Biochemist: The target is a bacterial AMP-binding protein, or possibly one domain of it: IIIQKNDERLEKMICHIDDFLQKSVKKFPQKMLFKEMGGASITYKEFDDLSQKVASKLLNTLTPTFTQSPILIILPKSINTLISFFGVAKSGNFYTLLDEKMPLERIEKIIKVLKPKAFITSKSLNLKLDLPTLYTEDFESYERDEEALTKARL

The starting design is a 90-residue minibinder: SSAKVMMFDLFFAVLQMMAKVIAKKLNKEDALIAIEVMKESVEMFVDLFALIKEGGDEDVDEDDLKEIEKAIDKMKKLVDRLAKKYEKDN

Co-folded model of the target and the binder:
Amino acid sequence: IIIQKNDERLEKMICHIDDFLQKSVKKFPQKMLFKEMGGASITYKEFDDLSQKVASKLLNTLTPTFTQSPILIILPKSINTLISFFGVAKSGNFYTLLDEKMPLERIEKIIKVLKPKAFITSKSLNLKLDLPTLYTEDFESYERDEEALTKARL
Amino acid sequence: SSAKVMMFDLFFAVLQMMAKVIAKKLNKEDALIAIEVMKESVEMFVDLFALIKEGGDEDVDEDDLKEIEKAIDKMKKLVDRLAKKYEKDN
């Protein structure tokens, strides 16, 4: 059973994937989960921790919080893109991934159509958009919010 | 299955959520823009997998590779079906 036809079943699938990851983190936290061909790598524990911090930050970005909303991601193809994907999913939202080389004018047209609630990018790209923005360089500084994470899974 | 296979299931679930937004909330012109975004997201996701497929401590065995290819095919078919729906609607 991979994909369901309604939103409630999709949210349940996302929770199942997250449970699998957290179970693996408990078993072998220091095992390498992902490695880029260029040499960068991340363990299960590091990945889960950073993705939970990203999710917590998203949930606390606006009052009231948002769920089931698009989150814009513009990043180089990297482990940070994966952290962002899982962080967005853990927050009960969905991502919109755009190429880092996309012209600003096209990005702005897409924003008008999709109306994302937040934007995840790297400071190295120097992209300034009129959206609440999360920078990959800040991920480690974010705090986990266990209460918000638990509520988002409902 | 492996974390890498689960990643593909997650991406497909997210694409399905985007398809629902298109169907429920967007007019034809906006839907075509969102569909182009979905196409690009699938291509970037495939490129990202190629970057990480051999890394880490979990081997992607033959059965996992088949599941991954099946998930990619589902993603492409979803986007194609959606695009065809809006190409025929004036």
């Amino acid at each position: 059973i991979i994909i369901q036809k309604n939103d409630e079943r999709l949210e349940k699938m996302i929770c199942h994937i997250d449970d699998f990851l957290q179970k693996s983190v408990k078993k072998f936290p220091q095992k390498m989960l992902f490695k880029e061909m260029g040499g960068a790598s991340i363990t299960y524990k590091e990945f889960d921790d950073l993705s939970q911090k990203v999710a917590s930050k998203l949930l606390n970005t606006l009052t009231p919080t948002f769920t089931q909303s698009p989150i814009l991601i513009i990043l180089p193809k990297s482990i940070n893109t994966l952290i962002s994907f899982f962080g967005v999913a853990k927050s009960g939202n969905f991502y919109t991934l755009l190429d880092e080389k996309m012209p600003l004018e096209r990005i702005e047209k897409i924003i008008k159509v999709l109306k994302p609630k937040a934007f995840i990018t790297s400071k190295s790209l120097n992209l300034k958009l009129d959206l609440p923005t999360l920078y990959t360089e800040d991920f480690e500084s974010y705090e986990r919010d266990e209460e918000a994470l638990t509520k988002a899974r409902l | 299955s492996s974390a890498k296979v689960m990643m593909f299931d997650l991406f497909f679930a997210v694409l399905q959520m985007m398809a629902k937004v298109i169907a429920k909330k967007l007019n034809k012109e906006d839907a075509l823009i969102a569909i182009e975004v979905m196409k690009e997201s699938v291509e970037m996701f495939v490129d990202l997998f190629a970057l990480i497929k051999e890394g880490g401590d979990e081997d992607v065995d033959e059965d996992d590779l088949k599941e991954i290819e099946k998930a990619i095919d589902k993603m492409k078919k979803l986007v194609d079906r959606l695009a065809k729906k809006y190409e025929k609607d004036n």

What does the site look like?

Structural biologist: The structures and binding changes here are all computed rather than measured. Binder helix 1 lies against a hydrophobic surface that includes target I17, F34, F85, F86, F94 and Y95. Helix 2 covers the target's strand residues T96 to L98 and reaches I110 and V113. Target D7, K77 and R106 provide charges around this surface.

Biochemist: What verdict would you give a design with D9I, Q16F and E36Q?

Structural biologist: Unfavourable; predicted binding goes down. On helix 1, I9 gains packing against target I17, and position 16 moves from target I3 to target L10. On helix 2, Q36 gives up the glutamate's salt bridge with target R106. That loss may outweigh the new packing, but the substitutions cannot be judged separately. The start remains the running best.

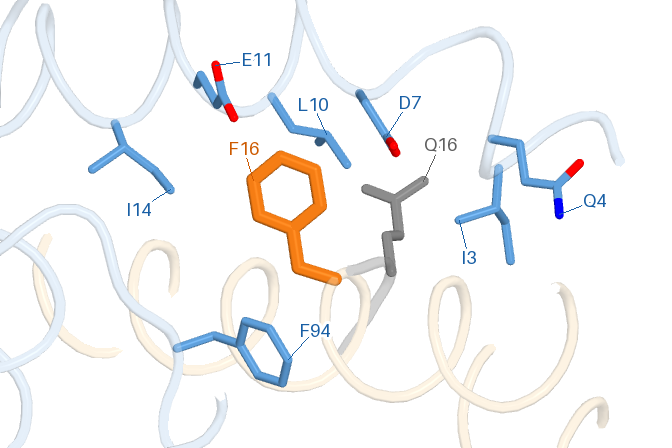
Q16F near target I3 and L10, with the old side chain gray, the new one orange and target residues blue. In every panel, a dashed line is a polar contact in that particular model; the text counts only contacts that most of the models share.

Biochemist: How would S41F change the interaction with the target?

Structural biologist: It is predicted to weaken it greatly. S41, on helix 2, hydrogen-bonds to the backbone of target L97. Phenylalanine trades that bond for packing against target Y95, T96 and L97, while binder V21 and L48 each lose a contact. The rigid ring may fit poorly against this strand.

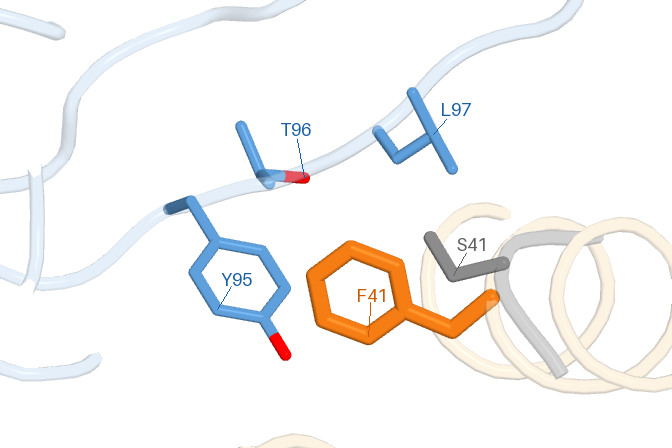
S41F beside target Y95, T96 and L97.

Biochemist: If the binder carried I33V, would its binding get stronger?

Structural biologist: No, predicted binding stays about the same. Either side chain rests against target V113 from helix 2, so isoleucine's extra carbon seems to matter little. The running best keeps I33.

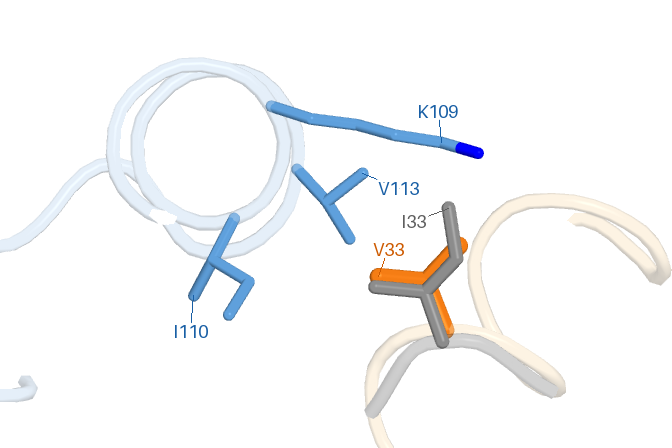
I33V with target K109, I110 and V113.

Biochemist: What is your verdict on K24Y?

Structural biologist: Very unfavourable; computed binding drops sharply. K24, on helix 1, has no stable partner, whereas tyrosine reaches target P70 and F94. However, the binder shifts, and its M6 leaves target I17 and F20. The local gain may come at the expense of the whole helix's fit.

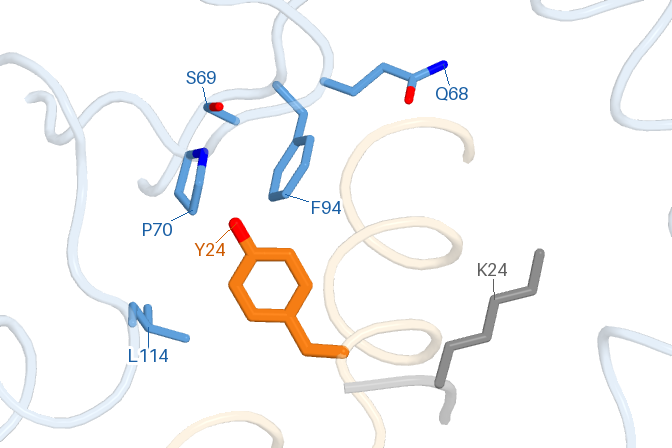
K24Y near target P70 and F94, with the old binder laid onto the new pose.

Biochemist: How would V14N affect the interaction?

Structural biologist: It should strengthen it, by the prediction. This helix 1 position sits against target F94 and Y95. Asparagine preserves both contacts and adds a hydrogen bond to the Y95 backbone. A small polar group can suit a hydrophobic site when it finds a backbone partner, which probably explains the gain. V14N enters the running best.

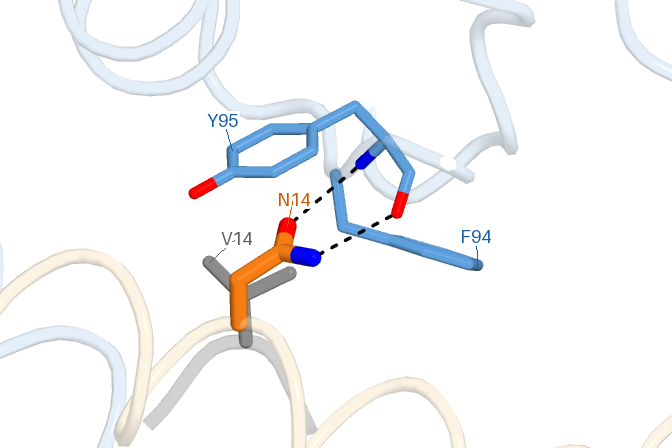
V14N beside target F94 and Y95.

Biochemist: If that design also carried S41M, would it bind more strongly?

Structural biologist: Yes, predicted binding gets stronger. In this background S41 only grazes target L97, leaving little to lose, and methionine lies along target Y95, T96 and L97. Phenylalanine reaches the same residues, so flexibility may be methionine's advantage, although the two backgrounds differ at position 14. S41M is carried forward with V14N.

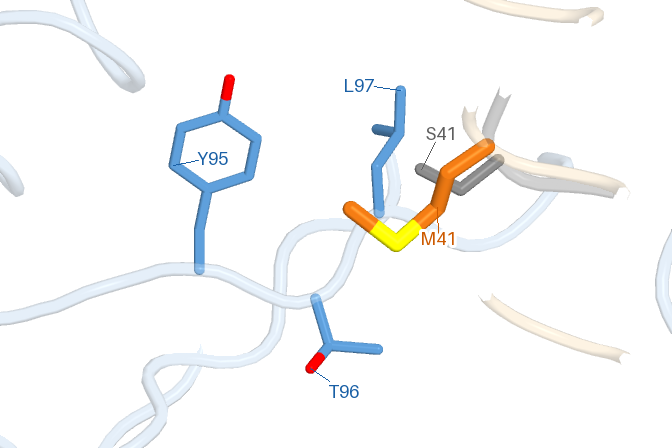
S41M with target Y95, T96 and L97.

Biochemist: How would you judge K24L, M41D and F45A together?

Structural biologist: Unfavourably; modelled binding falls. L24 picks up target I3, but D41 keeps only a glancing contact with target L97, and A45, also on helix 2, loses the ring's packing against target F85 and Y95. Removing hydrophobic bulk and placing a charge there is a plausible cause, though no substitution is isolated.

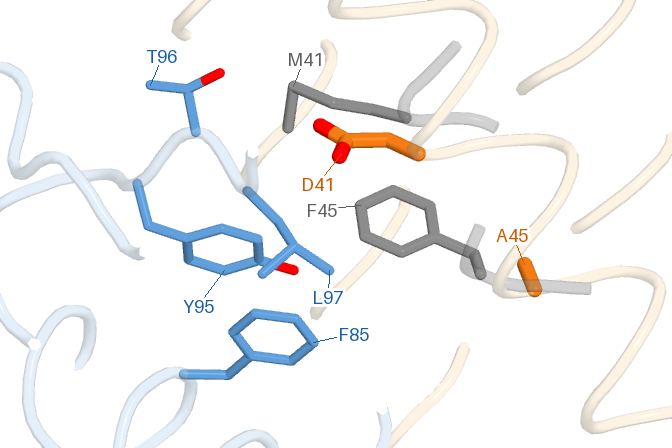
M41D and F45A near target F85, Y95 and L97.

Biochemist: What would N14W, A19Y and D47H do to the interaction?

Structural biologist: They are expected to weaken it severely. W14 still meets target Y95 but loses the backbone hydrogen bond and the contact with target F94, and the binder moves. Position 19 has no lasting contact either way, and position 47 stays against target K77. That makes W14 the likeliest cause, without proving it.

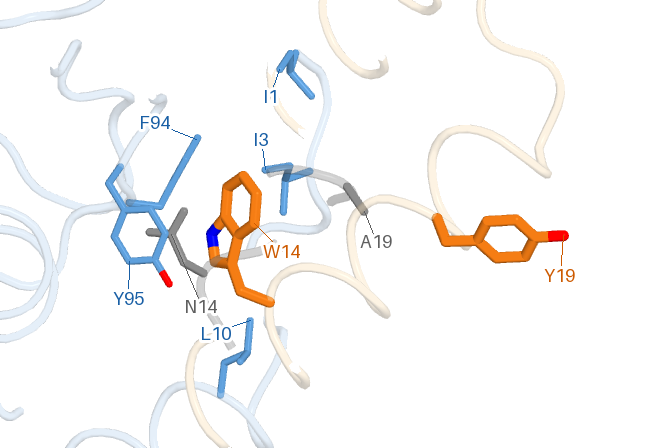
N14W and A19Y, shown with target I3, L10, F94 and Y95.

Biochemist: Would binding get stronger with V21Y?

Structural biologist: No, it is predicted to stay about level. V21, on helix 1, touches target F94. Tyrosine adds target P70 and L114, including a hydrogen bond to the L114 backbone. The contacts do not explain why this brings no gain. The running best still carries just V14N and S41M.

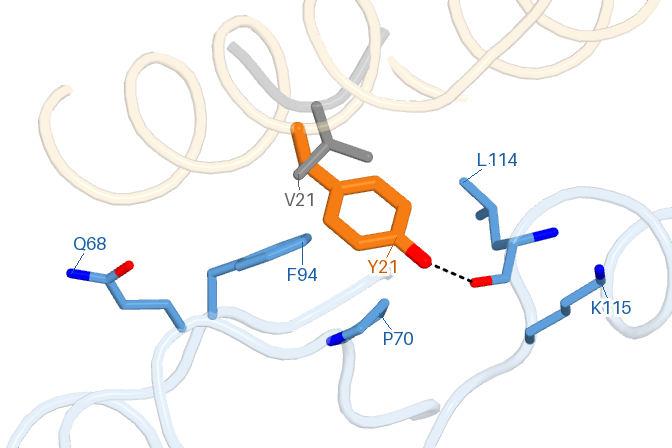
V21Y among target P70, F94 and L114.

Biochemist: What verdict would you give V21Y combined with F11H and L51E?

Structural biologist: Favourable; predicted binding goes up. On helix 1, H11 keeps target F85, lets go of L82 and hydrogen-bonds to Y95, while binder Y21 makes the contacts just described. On helix 2, E51 turns simple packing against target K77 into a salt bridge. The binder also shifts. Since V21Y alone is neutral, the polar pairings at 11 and 51 may supply the gain, or the substitutions may cooperate. All three join the running best.

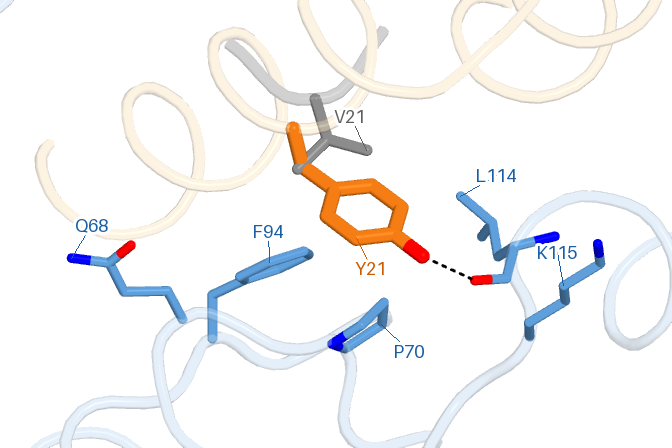
V21Y in the combined design, with target P70, F94 and L114.

Biochemist: How would M17Y change the interaction?

Structural biologist: It likely wouldn't, going by the prediction. From helix 1, both residues contact target L10, I14 and F94, though tyrosine drops target Q68 and N93. The shared hydrophobic contacts may be the ones that count. M17 stays.

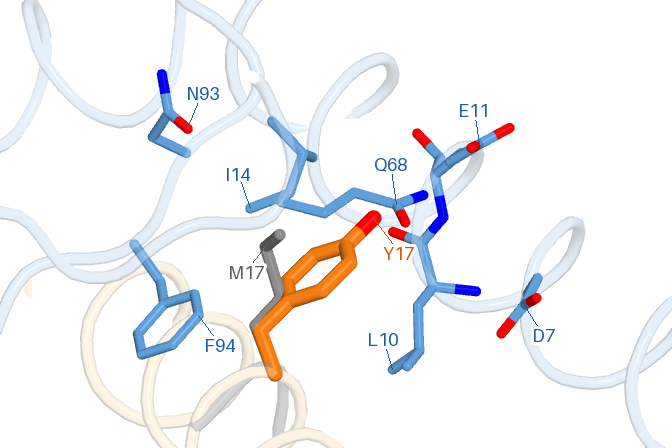
M17Y near target L10, I14 and F94.

Biochemist: If the binder carried A13V, N14W and E51Q, would it bind more tightly?

Structural biologist: No, predicted binding becomes much weaker. V13, on helix 1, adds target I14 to its contact with M13. W14 reaches target F85, V88 and A89, and swaps the hydrogen bond with the Y95 backbone for one with the N93 backbone. Q51 loses the salt bridge to target K77, and binder M7 comes off target F34 and F85. The blame cannot be divided, but both W14 designs fare badly, suggesting that its bulk disturbs nearby packing.

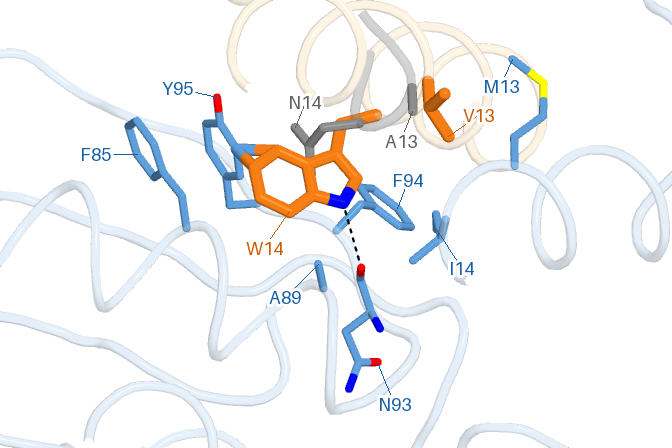
N14W and A13V with target M13, I14, F85, N93 and Y95.

Biochemist: What is the verdict on S1L, K24R and V37F?

Structural biologist: Neutral; computed binding is flat. L1, at the binder's N terminus, settles against target F20, and R24 forms a salt bridge with target D7, where the old residues make only slight contact. On helix 2, F37 extends beyond target I110 to L98, M102 and R106. Why these additions yield nothing is unclear, and none is kept.

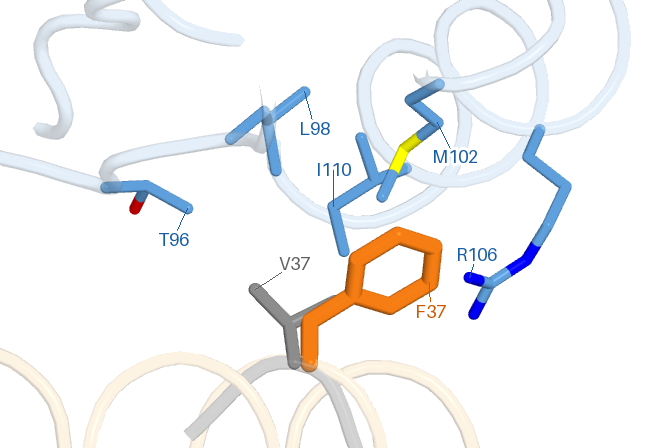
V37F among target L98, M102, R106 and I110.

Biochemist: How would D9L alter the interaction?

Structural biologist: Little change is predicted. D9 only brushes target I17, whereas leucine packs against target M13 and I17. A nonpolar side chain suits those neighbours, but this patch seems to offer little extra. The running best is unchanged.

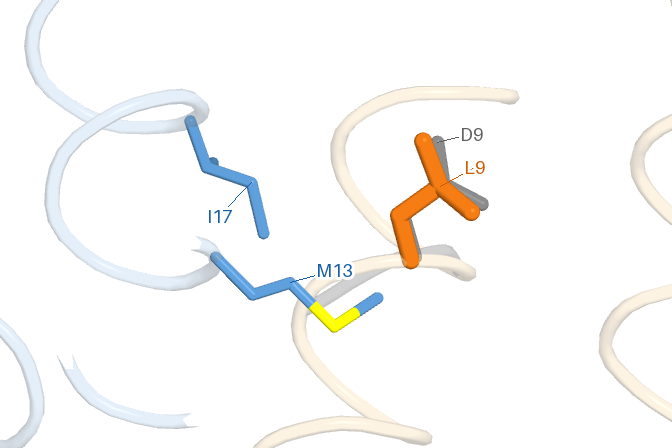
D9L beside target M13 and I17.

Biochemist: Would L10M in the binder make binding stronger?

Structural biologist: No, modelled binding remains about the same. This helix 1 position keeps target F86 and A89 and exchanges F85 for I17. Binder M7 loses its aromatic partners, with no evident net cost. Either aliphatic side chain appears acceptable, and leucine is retained.

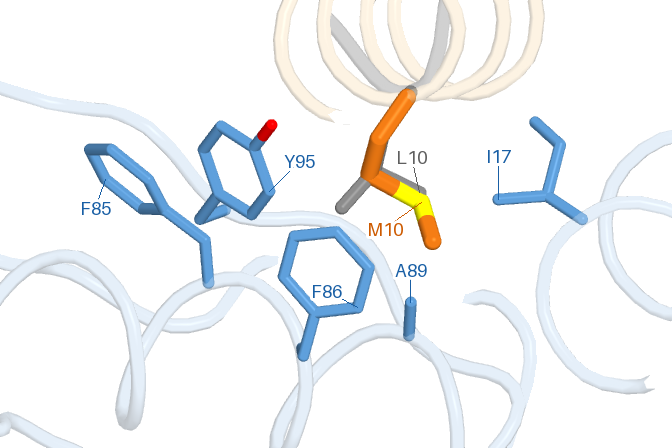
Binder L10M with target I17, F85, F86 and A89.

Biochemist: How would you rate M7F, L10W and I33G?

Structural biologist: Unfavourable; predicted binding declines. F7, on helix 1, keeps target F85 and F86 but trades F34 for L82. W10 leaves target F85 and reaches I17 and D18. G33 loses target V113, and glycine also tends to destabilise helices. Crowding on helix 1, a weakened helix 2 or both could be responsible.

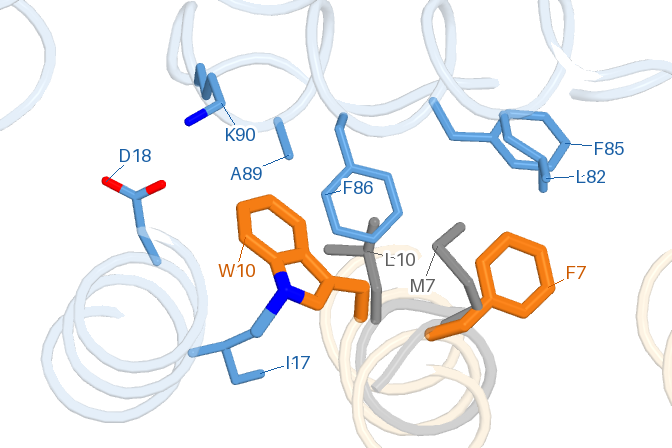
Binder L10W and M7F near target I17, L82, F85 and F86.

Biochemist: Which design is best overall?

Structural biologist: The one carrying F11H, V14N, V21Y, S41M and L51E. It is predicted to bind far better than the start, and its interface is modelled with confidence. Its sequence is: SSAKVMMFDLHFANLQMMAKYIAKKLNKEDALIAIEVMKEMVEMFVDLFAEIKEGGDEDVDEDDLKEIEKAIDKMKKLVDRLAKKYEKDN

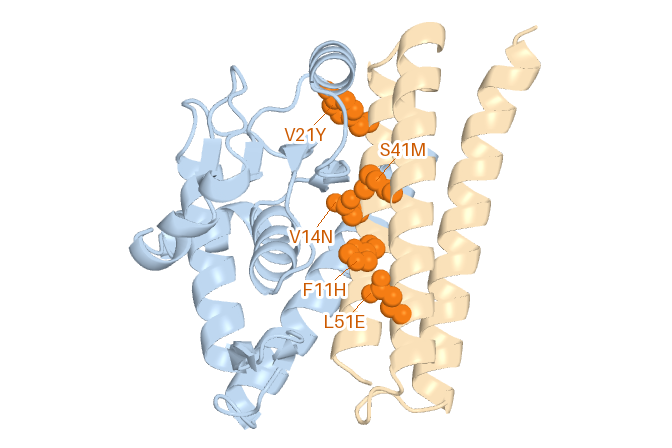
The whole final complex, with the target pale blue, the binder pale orange and side chains that differ from the start as orange spheres.

Biochemist: So what does this target want from a binder?

Structural biologist: The predictions favour adaptable hydrophobic packing with a few well-placed polar groups. Binder M6, M7 and L10 cover the target's F20, F34, F85 and F86, binder M17 and M18 meet target F94, and binder I33 and V37 rest on target V113 and I110.

The clearest preferences lie along the target's F94 to L97 strand: asparagine at binder position 14 to hydrogen-bond with the backbone, and flexible, nonpolar methionine at 41. Binder H11 facing target Y95, Y21 reaching the target L114 backbone and E51 pairing with target K77 are favoured only as a set.

The predictions argue against phenylalanine at 41 and tyrosine at 24. With less certainty, because other substitutions accompany them, they also disfavour tryptophan at 14, aspartate at 41 with alanine at 45, large rings at 7 and 10 with glycine at 33, and removing the acids that pair with target K77 or R106. Extra contacts alone often leave predicted binding unchanged, so a new side chain should be judged by how the whole interface fits around it.